Interviewer: A glutamine on one of the target's strands meets both CDR2 and CDR3 of our starting nanobody. The target is a head-tail adaptor protein from Acidobacteriota.

Target: MSEAKRKEREAEAEETRTIAGRRFRRQGGGAWVDTAYQPAQATVNVRRGSEQFRALVADTPELRSIANAFSGEVIVVWQGRAYRIR

Starting nanobody: QVKLEESGGGLVQAGGSLRLSCAASGRVSDILWQGWFRQTPGKERELVAAINEVIGSTHYADSVKGRFTISRDNAKSTVYLQMNSLKPEDTAVYYCAAQLFDSFDDYWGPGTQVTVSS

Predicted starting complex, target first:
């Protein structure tokens, strides 16, 4: 196996993850972005630990799982809305 | 911080084509998306097209679908807007824009004039 081929496999594995049925790709700044996100689409900005966050994840356990899977910023598309969780 | 610089604007007849370029420099690895907005006097800036810098997914305003194409340079944060079948209604200042992770600010270029004559 060539060095270039091995590095490609490792980079691809590090760049994508699937959590709670949503596919995410790693981007700059340690952030992860749902592959369905439309660029420039407005986001609902939610901070971990806020009342808004607690309300959101109380209604949607999948979003709790996603927020817990990533330590940094994550953008997730859920039921047609884009959430930017920080 | 990122710096955005547009090029490729000008005067063109209806039905014609132009290609805009937007070069990004600075913290380009942190860019979430780059895109194009346009503005006519007395109106708000409106989205034309945008692209995610890593995933490559795109979003277009309904008014330009099928006529405009956004694309990017893989190795550089340069984004292009190919504008075909231009109409007088496309006349505007076109601004390159970007948003970064962990930033509340949008970044804007100085703008380039596109004028479509009938």
């Amino acid at each position: 196996m060539s060095e270039a081929k091995r590095k490609e496999r490792e980079a691809e594995a590090e760049e994508t993850r699937t959590i709670a049925g949503r596919r995410f790709r790693r981007q700059g700044g340690g952030a992860w972005v749902d592959t369905a996100y439309q660029p420039a689409q407005a986001t609902v900005n939610v901070r971990r630990g806020s009342e808004q966050f607690r309300a959101l994840v109380a209604d949607t356990p999948e979003l709790r799982s996603i927020a817990n899977a990533f330590s940094g910023e994550v953008i997730v598309v859920w039921q047609g809305r884009a959430y930017r969780i920080r | 911080q990122v710096k955005l610089e547009e090029s490729g604007g000008g005067l063109v007849q209806a039905g014609g084509s132009l290609r805009l370029s937007c070069a990004a420099s600075g913290r380009v690895s942190d860019i979430l998306w780059q895109g194009w907005f346009r503005q006519t006097p007395g109106k708000e800036r409106e989205l034309v097209a945008a692209i995610n810098e890593v995933i490559g997914s795109t979003h277009y305003a309904d008014s330009v679908k099928g006529r405009f194409t956004i694309s990017r340079d893989n190795a550089k944060s340069t984004v292009y807007l190919q504008m075909n079948s231009l109409k007088p209604e496309d006349t505007a200042v076109y601004y390159c824009a970007a948003q970064l992770f962990d930033s509340f600010d949008d970044y804007w270029g100085p703008g380039t004039q596109v004028t479509v004559s009938s």

How does the pair fit together?

Designer: Every structure and effect on binding here is predicted, not measured. Numbering runs sequentially along each chain, with no antibody scheme. That glutamine, target Q27, hydrogen-bonds with binder N52 and lies against V54 and F101. Binder W33 covers target P39 and A40, while the CDR3 backbone bonds to target R84.

Interviewer: How does D30P with A50G stack up against this parent sequence?

Designer: Far behind in predicted binding, with no reliable placement on the target. D30 in CDR1 has no lasting contact, while A50 in CDR2 rests on target P39. Glycine removes that methyl group and proline constrains the backbone, so either could be responsible.

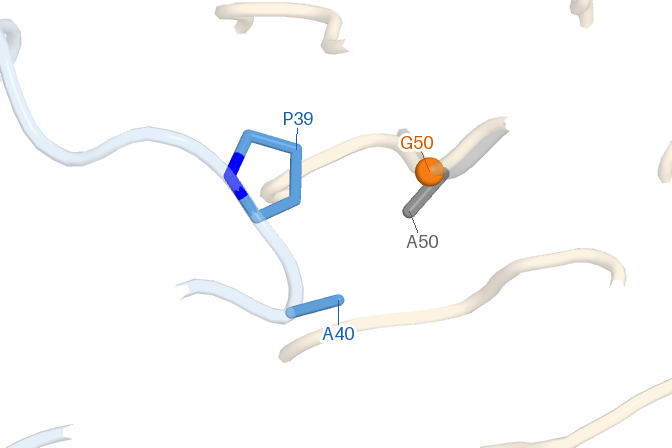
A50G laid onto the parent's pose near target P39 and A40, with the old side chain gray, the new one orange and target residues blue. The close-ups each come from a single predicted structure, whose polar contacts are dashed; the text counts only contacts that most of the models share.

Interviewer: Is the design with I55F and F101L a stronger or weaker binder?

Designer: Much stronger, as modelled, and it becomes the parent sequence. In CDR2, I55 touches target R25 and V33, and phenylalanine extends that to A13, R26 and Q27. Its broad ring plausibly bridges helix and strands. In CDR3, L101 keeps target Q27 and A31 but releases V33. Binder E53 also gains a salt bridge with target R6. Neither edit can take sole credit.

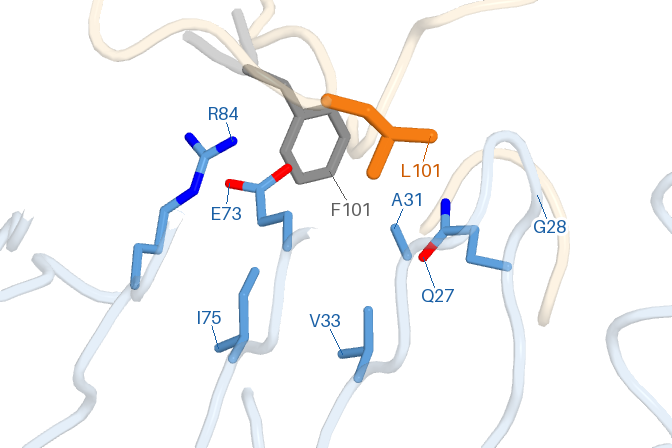
F101L among target Q27, A31, V33 and R84.

Interviewer: Tell me what S29D, F104P and D106I do to affinity.

Designer: They raise predicted affinity greatly, and all carry forward into the parent sequence. In CDR1, S29 only grazes target K5 and R9, whereas D29 bonds to R9 through its backbone, and its charge may suit that basic helix. In CDR3, P104 touches target N45, R84 and R86 just as phenylalanine does, perhaps while stiffening the loop. Position 106 has no stable contact either way, so contacts explain the gain only partly.

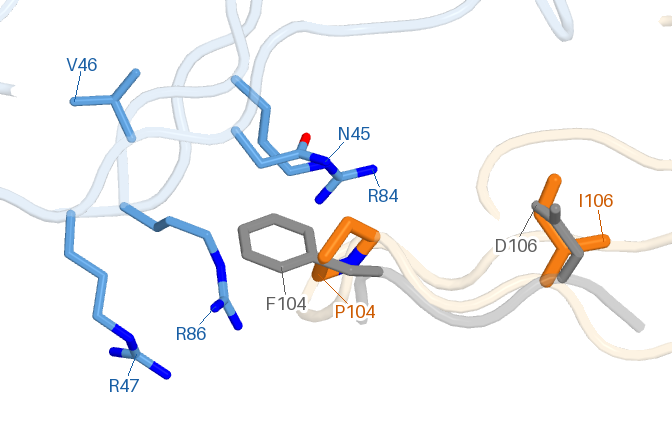
F104P and D106I with target N45, R84 and R86.

Interviewer: Is the interaction likely to be reinforced by W33F, F55G and D102N?

Designer: No, likely badly undermined, and the model finds no convincing arrangement. The edits shrink the CDR1 ring over target P39 and A40, remove the CDR2 ring beside R25, and neutralize a CDR3 residue whose backbone bonds to R86. Lost packing is a plausible cause.

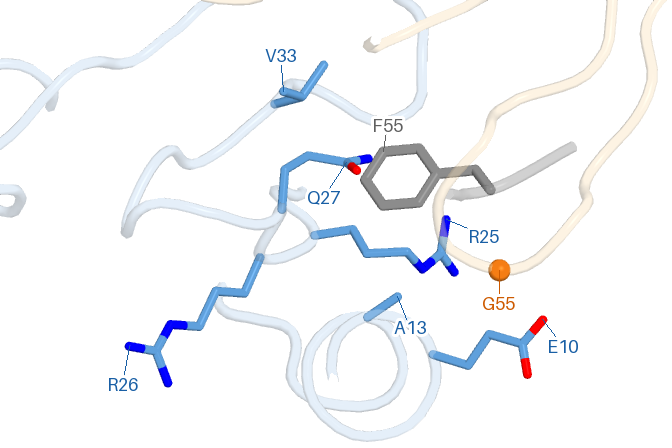
F55G beside target A13, R25, Q27 and V33.

Interviewer: Where do L100F and S103F stand against the parent sequence?

Designer: Well behind it in the predictions. Both sit in CDR3. F100 keeps leucine's backbone bond to target R84, and F103 adds one where serine only brushes the surface. But binder Q99 and L101 lose their bonds to that arginine, which suggests the bulky rings rearrange the loop.

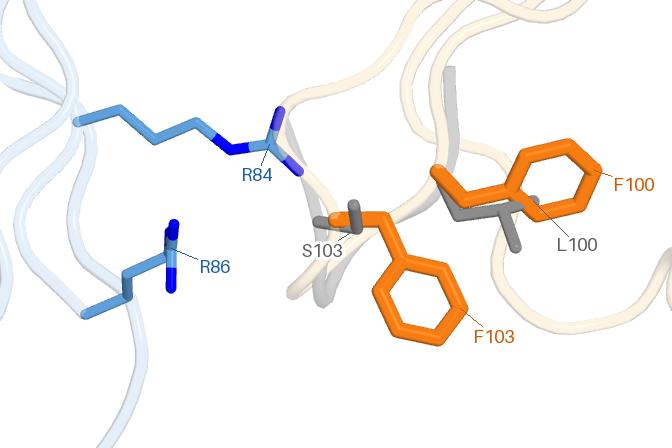
S103F and L100F near target R84 and R86.

Interviewer: Stronger or weaker with E53D, L101S and D102R?

Designer: Much weaker, by prediction. In CDR2, the shorter D53 loses both of glutamate's links to target R6, salt bridge included. S101 bonds to the backbone of target G28 but gives up leucine's packing on G28 and A31. R102 trades target R86 for G29. The new polar contacts apparently don't repay those losses.

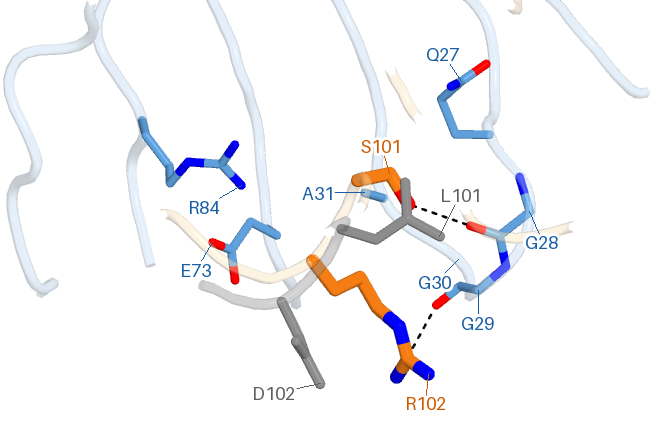
L101S and D102R around target Q27, G28, G29 and R84.

Interviewer: What do L32V, V54I and Q99N do to affinity?

Designer: They lower it sharply in the model, leaving the binder's position uncertain. L32 in CDR1 leans on target Q27, V54 in CDR2 fits against R9, E10 and Q27, and Q99 in CDR3 bonds to R84. Each edit preserves the chemistry but changes reach, which may matter in a close fit.

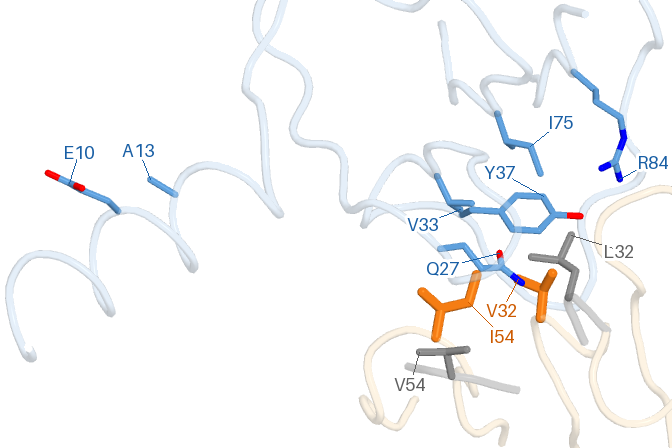
V54I and L32V near target E10, A13 and Q27.

Interviewer: Are W33S, T58S and S103L likely to reinforce the interaction?

Designer: No, they likely weaken it severely, and no dependable complex emerges. T58 in CDR2 and S103 in CDR3 hardly touch the target, whereas W33 covers its P39 and A40. Serine cannot replace that broad surface, making it my suspect, though it isn't tested alone.

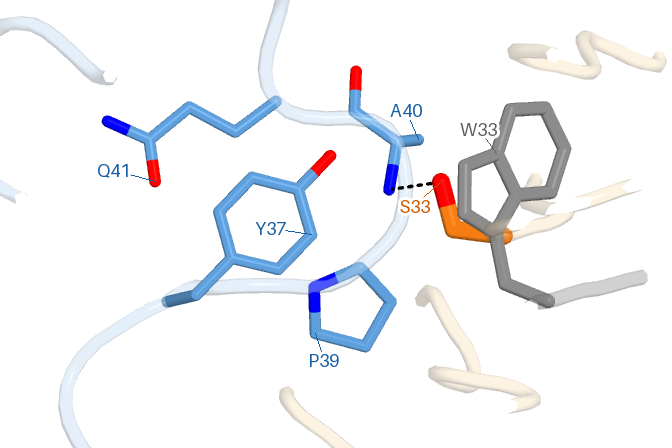
W33S beside target P39 and A40.

Interviewer: How does the design with D29S, Q99R and P104F compare?

Designer: Its predicted binding falls far behind, without a settled pose. In the parent sequence, D29 bonds to target R9, Q99 bonds to R84, and P104 lies against N45, R84 and R86. Two edits restore starting residues, while R99 puts a positive charge near target arginines and may be repelled.

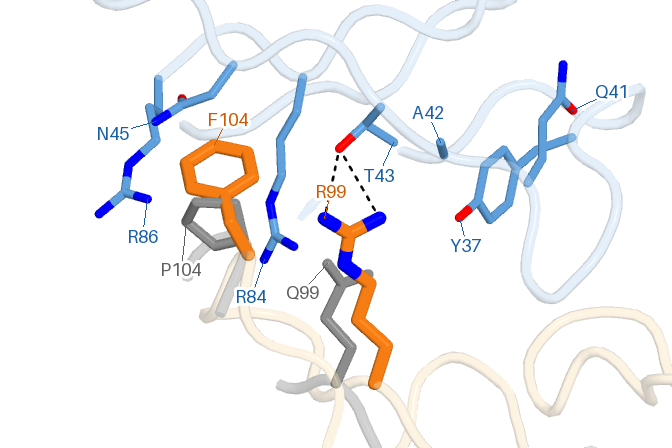
P104F and Q99R near target N45, R84 and R86.

Interviewer: Do D102S and S103G make a stronger or weaker binder?

Designer: Weaker, the model says, though by less than the previous design. S102 loses aspartate's backbone bond to target R86 and only skims R84. G103 gains a backbone bond to R84, but binder Q99 loses its own. Less negative charge beside the arginines, or a looser CDR3, could explain it.

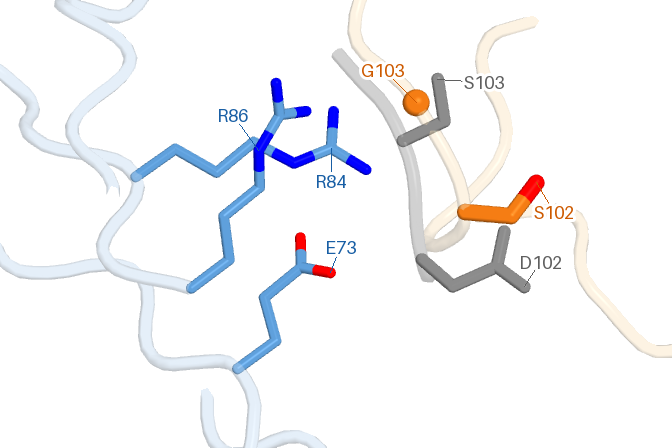
S103G and D102S beside target E73, R84 and R86.

Interviewer: Tell me how A50V, T58V and L101F affect affinity.

Designer: Predicted affinity drops steeply, and the docking is unreliable. A50 sits on target P39, where valine may be too bulky, while T58 is peripheral. L101 lies against target Q27, G28 and A31. The starting design docks with phenylalanine there, so that ring isn't an obvious sole cause.

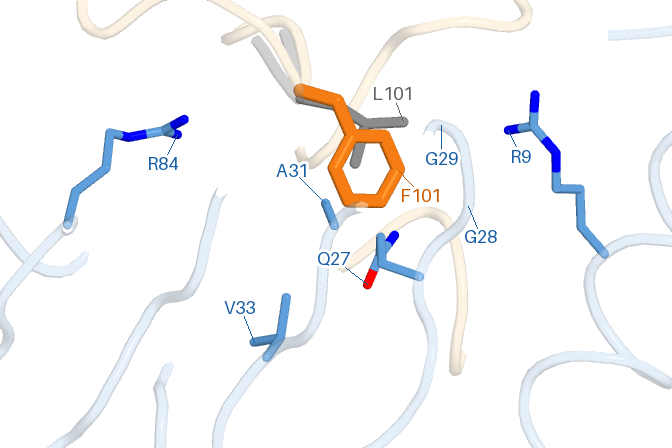
L101F laid onto the parent's pose near target Q27, G28 and A31.

Interviewer: Would I31S, A50T and S57G reinforce the interaction?

Designer: No, they are expected to undermine it heavily, with no trustworthy placement. I31 in CDR1 only brushes target Q27, as S57 in CDR2 does P39. A50 makes the firmer contact, with P39. Designs with glycine, valine or threonine there all fare poorly, hinting that alanine's size fits, though each carries other edits.

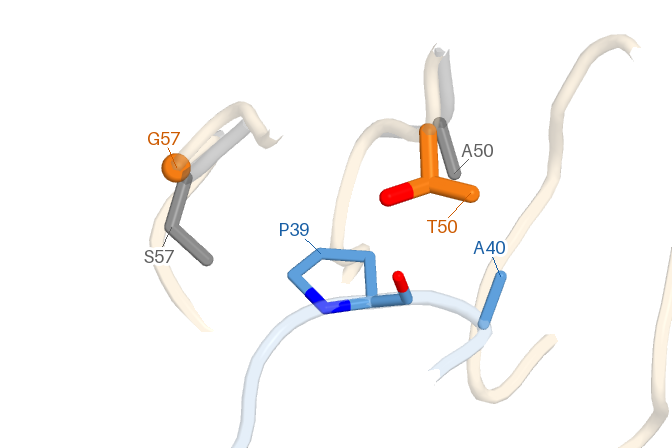
A50T and S57G laid onto the parent's pose by target P39 and A40.

Interviewer: How do F55I and T58S stack up against the parent sequence?

Designer: Far behind in computed binding. Position 58 just grazes target P39 either way. I55 keeps target R25 and picks up T35, but loses A13, R26, Q27 and V33. Binder L32 and N52 also let go of Q27. I infer that the ring helps seat the neighbouring loops.

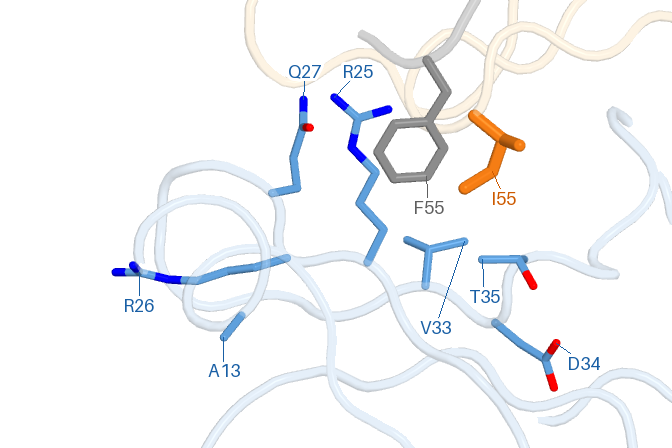
F55I among target A13, R25, Q27, V33 and T35.

Interviewer: Is binding stronger or weaker with F55V and L101K?

Designer: It is predicted to be far weaker, and no clear binding mode appears. Valine probably cannot span target A13 to V33 as F55 does. Lysine puts a positive charge where L101 packs on target Q27, G28 and A31, close to R84. Both could contribute.

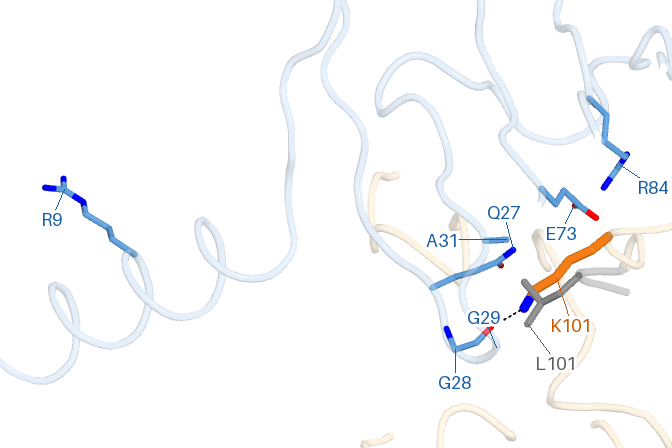
L101K near target Q27, G28, A31 and R84.

Interviewer: What happens to affinity with F55S, S57W and L100I?

Designer: The computed affinity falls a long way, and the pose is unresolved. Serine removes the ring against target R25 and Q27, tryptophan adds bulk beside P39, and isoleucine branches close to a backbone that bonds to R84. The outcome fits a need for F55 without isolating it.

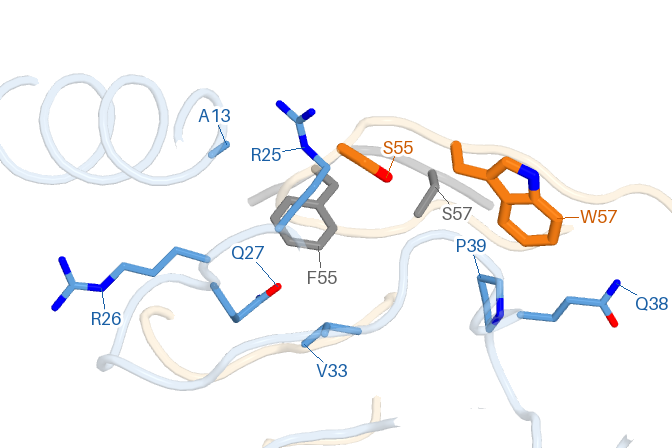
F55S and S57W near target R25, Q27, V33 and P39.

Interviewer: Is the interaction likely reinforced by V28T, D30S and N52I?

Designer: No, likely much diminished, with no credible fit. In CDR1, V28 and D30 only skim target M1 and R9. N52 in CDR2 hydrogen-bonds to target Q27, which isoleucine's side chain cannot do, so that is the most direct suspect.

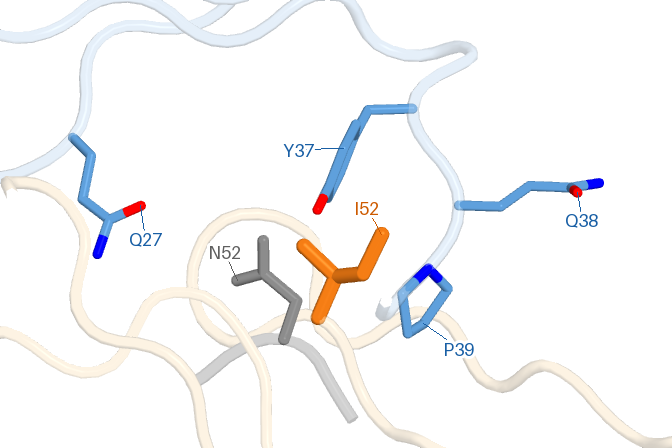
N52I near target Q27, Y37 and P39.

Interviewer: Which design is best overall?

Designer: The one carrying S29D, I55F, F101L, F104P and D106I. Its predicted binding is far better than the start's, with a confidently modelled interface.

Final nanobody: QVKLEESGGGLVQAGGSLRLSCAASGRVDDILWQGWFRQTPGKERELVAAINEVFGSTHYADSVKGRFTISRDNAKSTVYLQMNSLKPEDTAVYYCAAQLLDSPDIYWGPGTQVTVSS

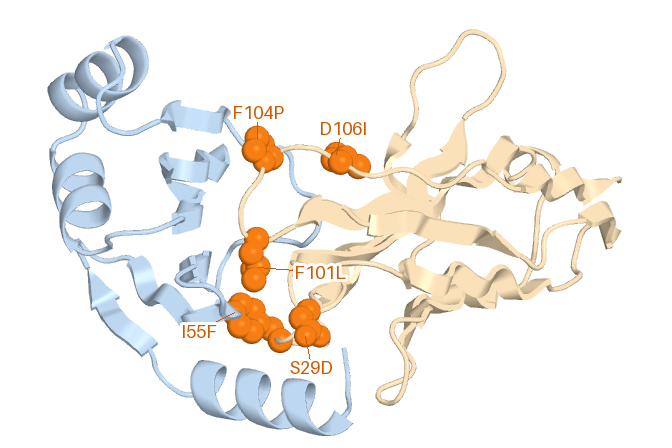
The final complex, with the target pale blue, the binder pale orange and side chains that differ from the start as orange spheres.

Interviewer: What does this target want from a binder?

Designer: The predictions favor hydrophobic packing around target Q27, from binder L32, V54, L101 and especially an aromatic F55, with N52 supplying a hydrogen bond. The target's P39 and A40 patch suits a broad W33 beside a small A50. Its basic helix suits acidic residues, with E53 long enough to reach R6 and D29 near R9. Target R84 and R86 are held by Q99, the backbone of binder residues 100 to 102, and a compact P104.

The predictions disfavor shrinking binder positions 33 or 55, resizing 50, adding rings at 100 and 103, and placing positive charge in CDR3 near the target's arginines. Every design changes several residues together, so these preferences remain inferences.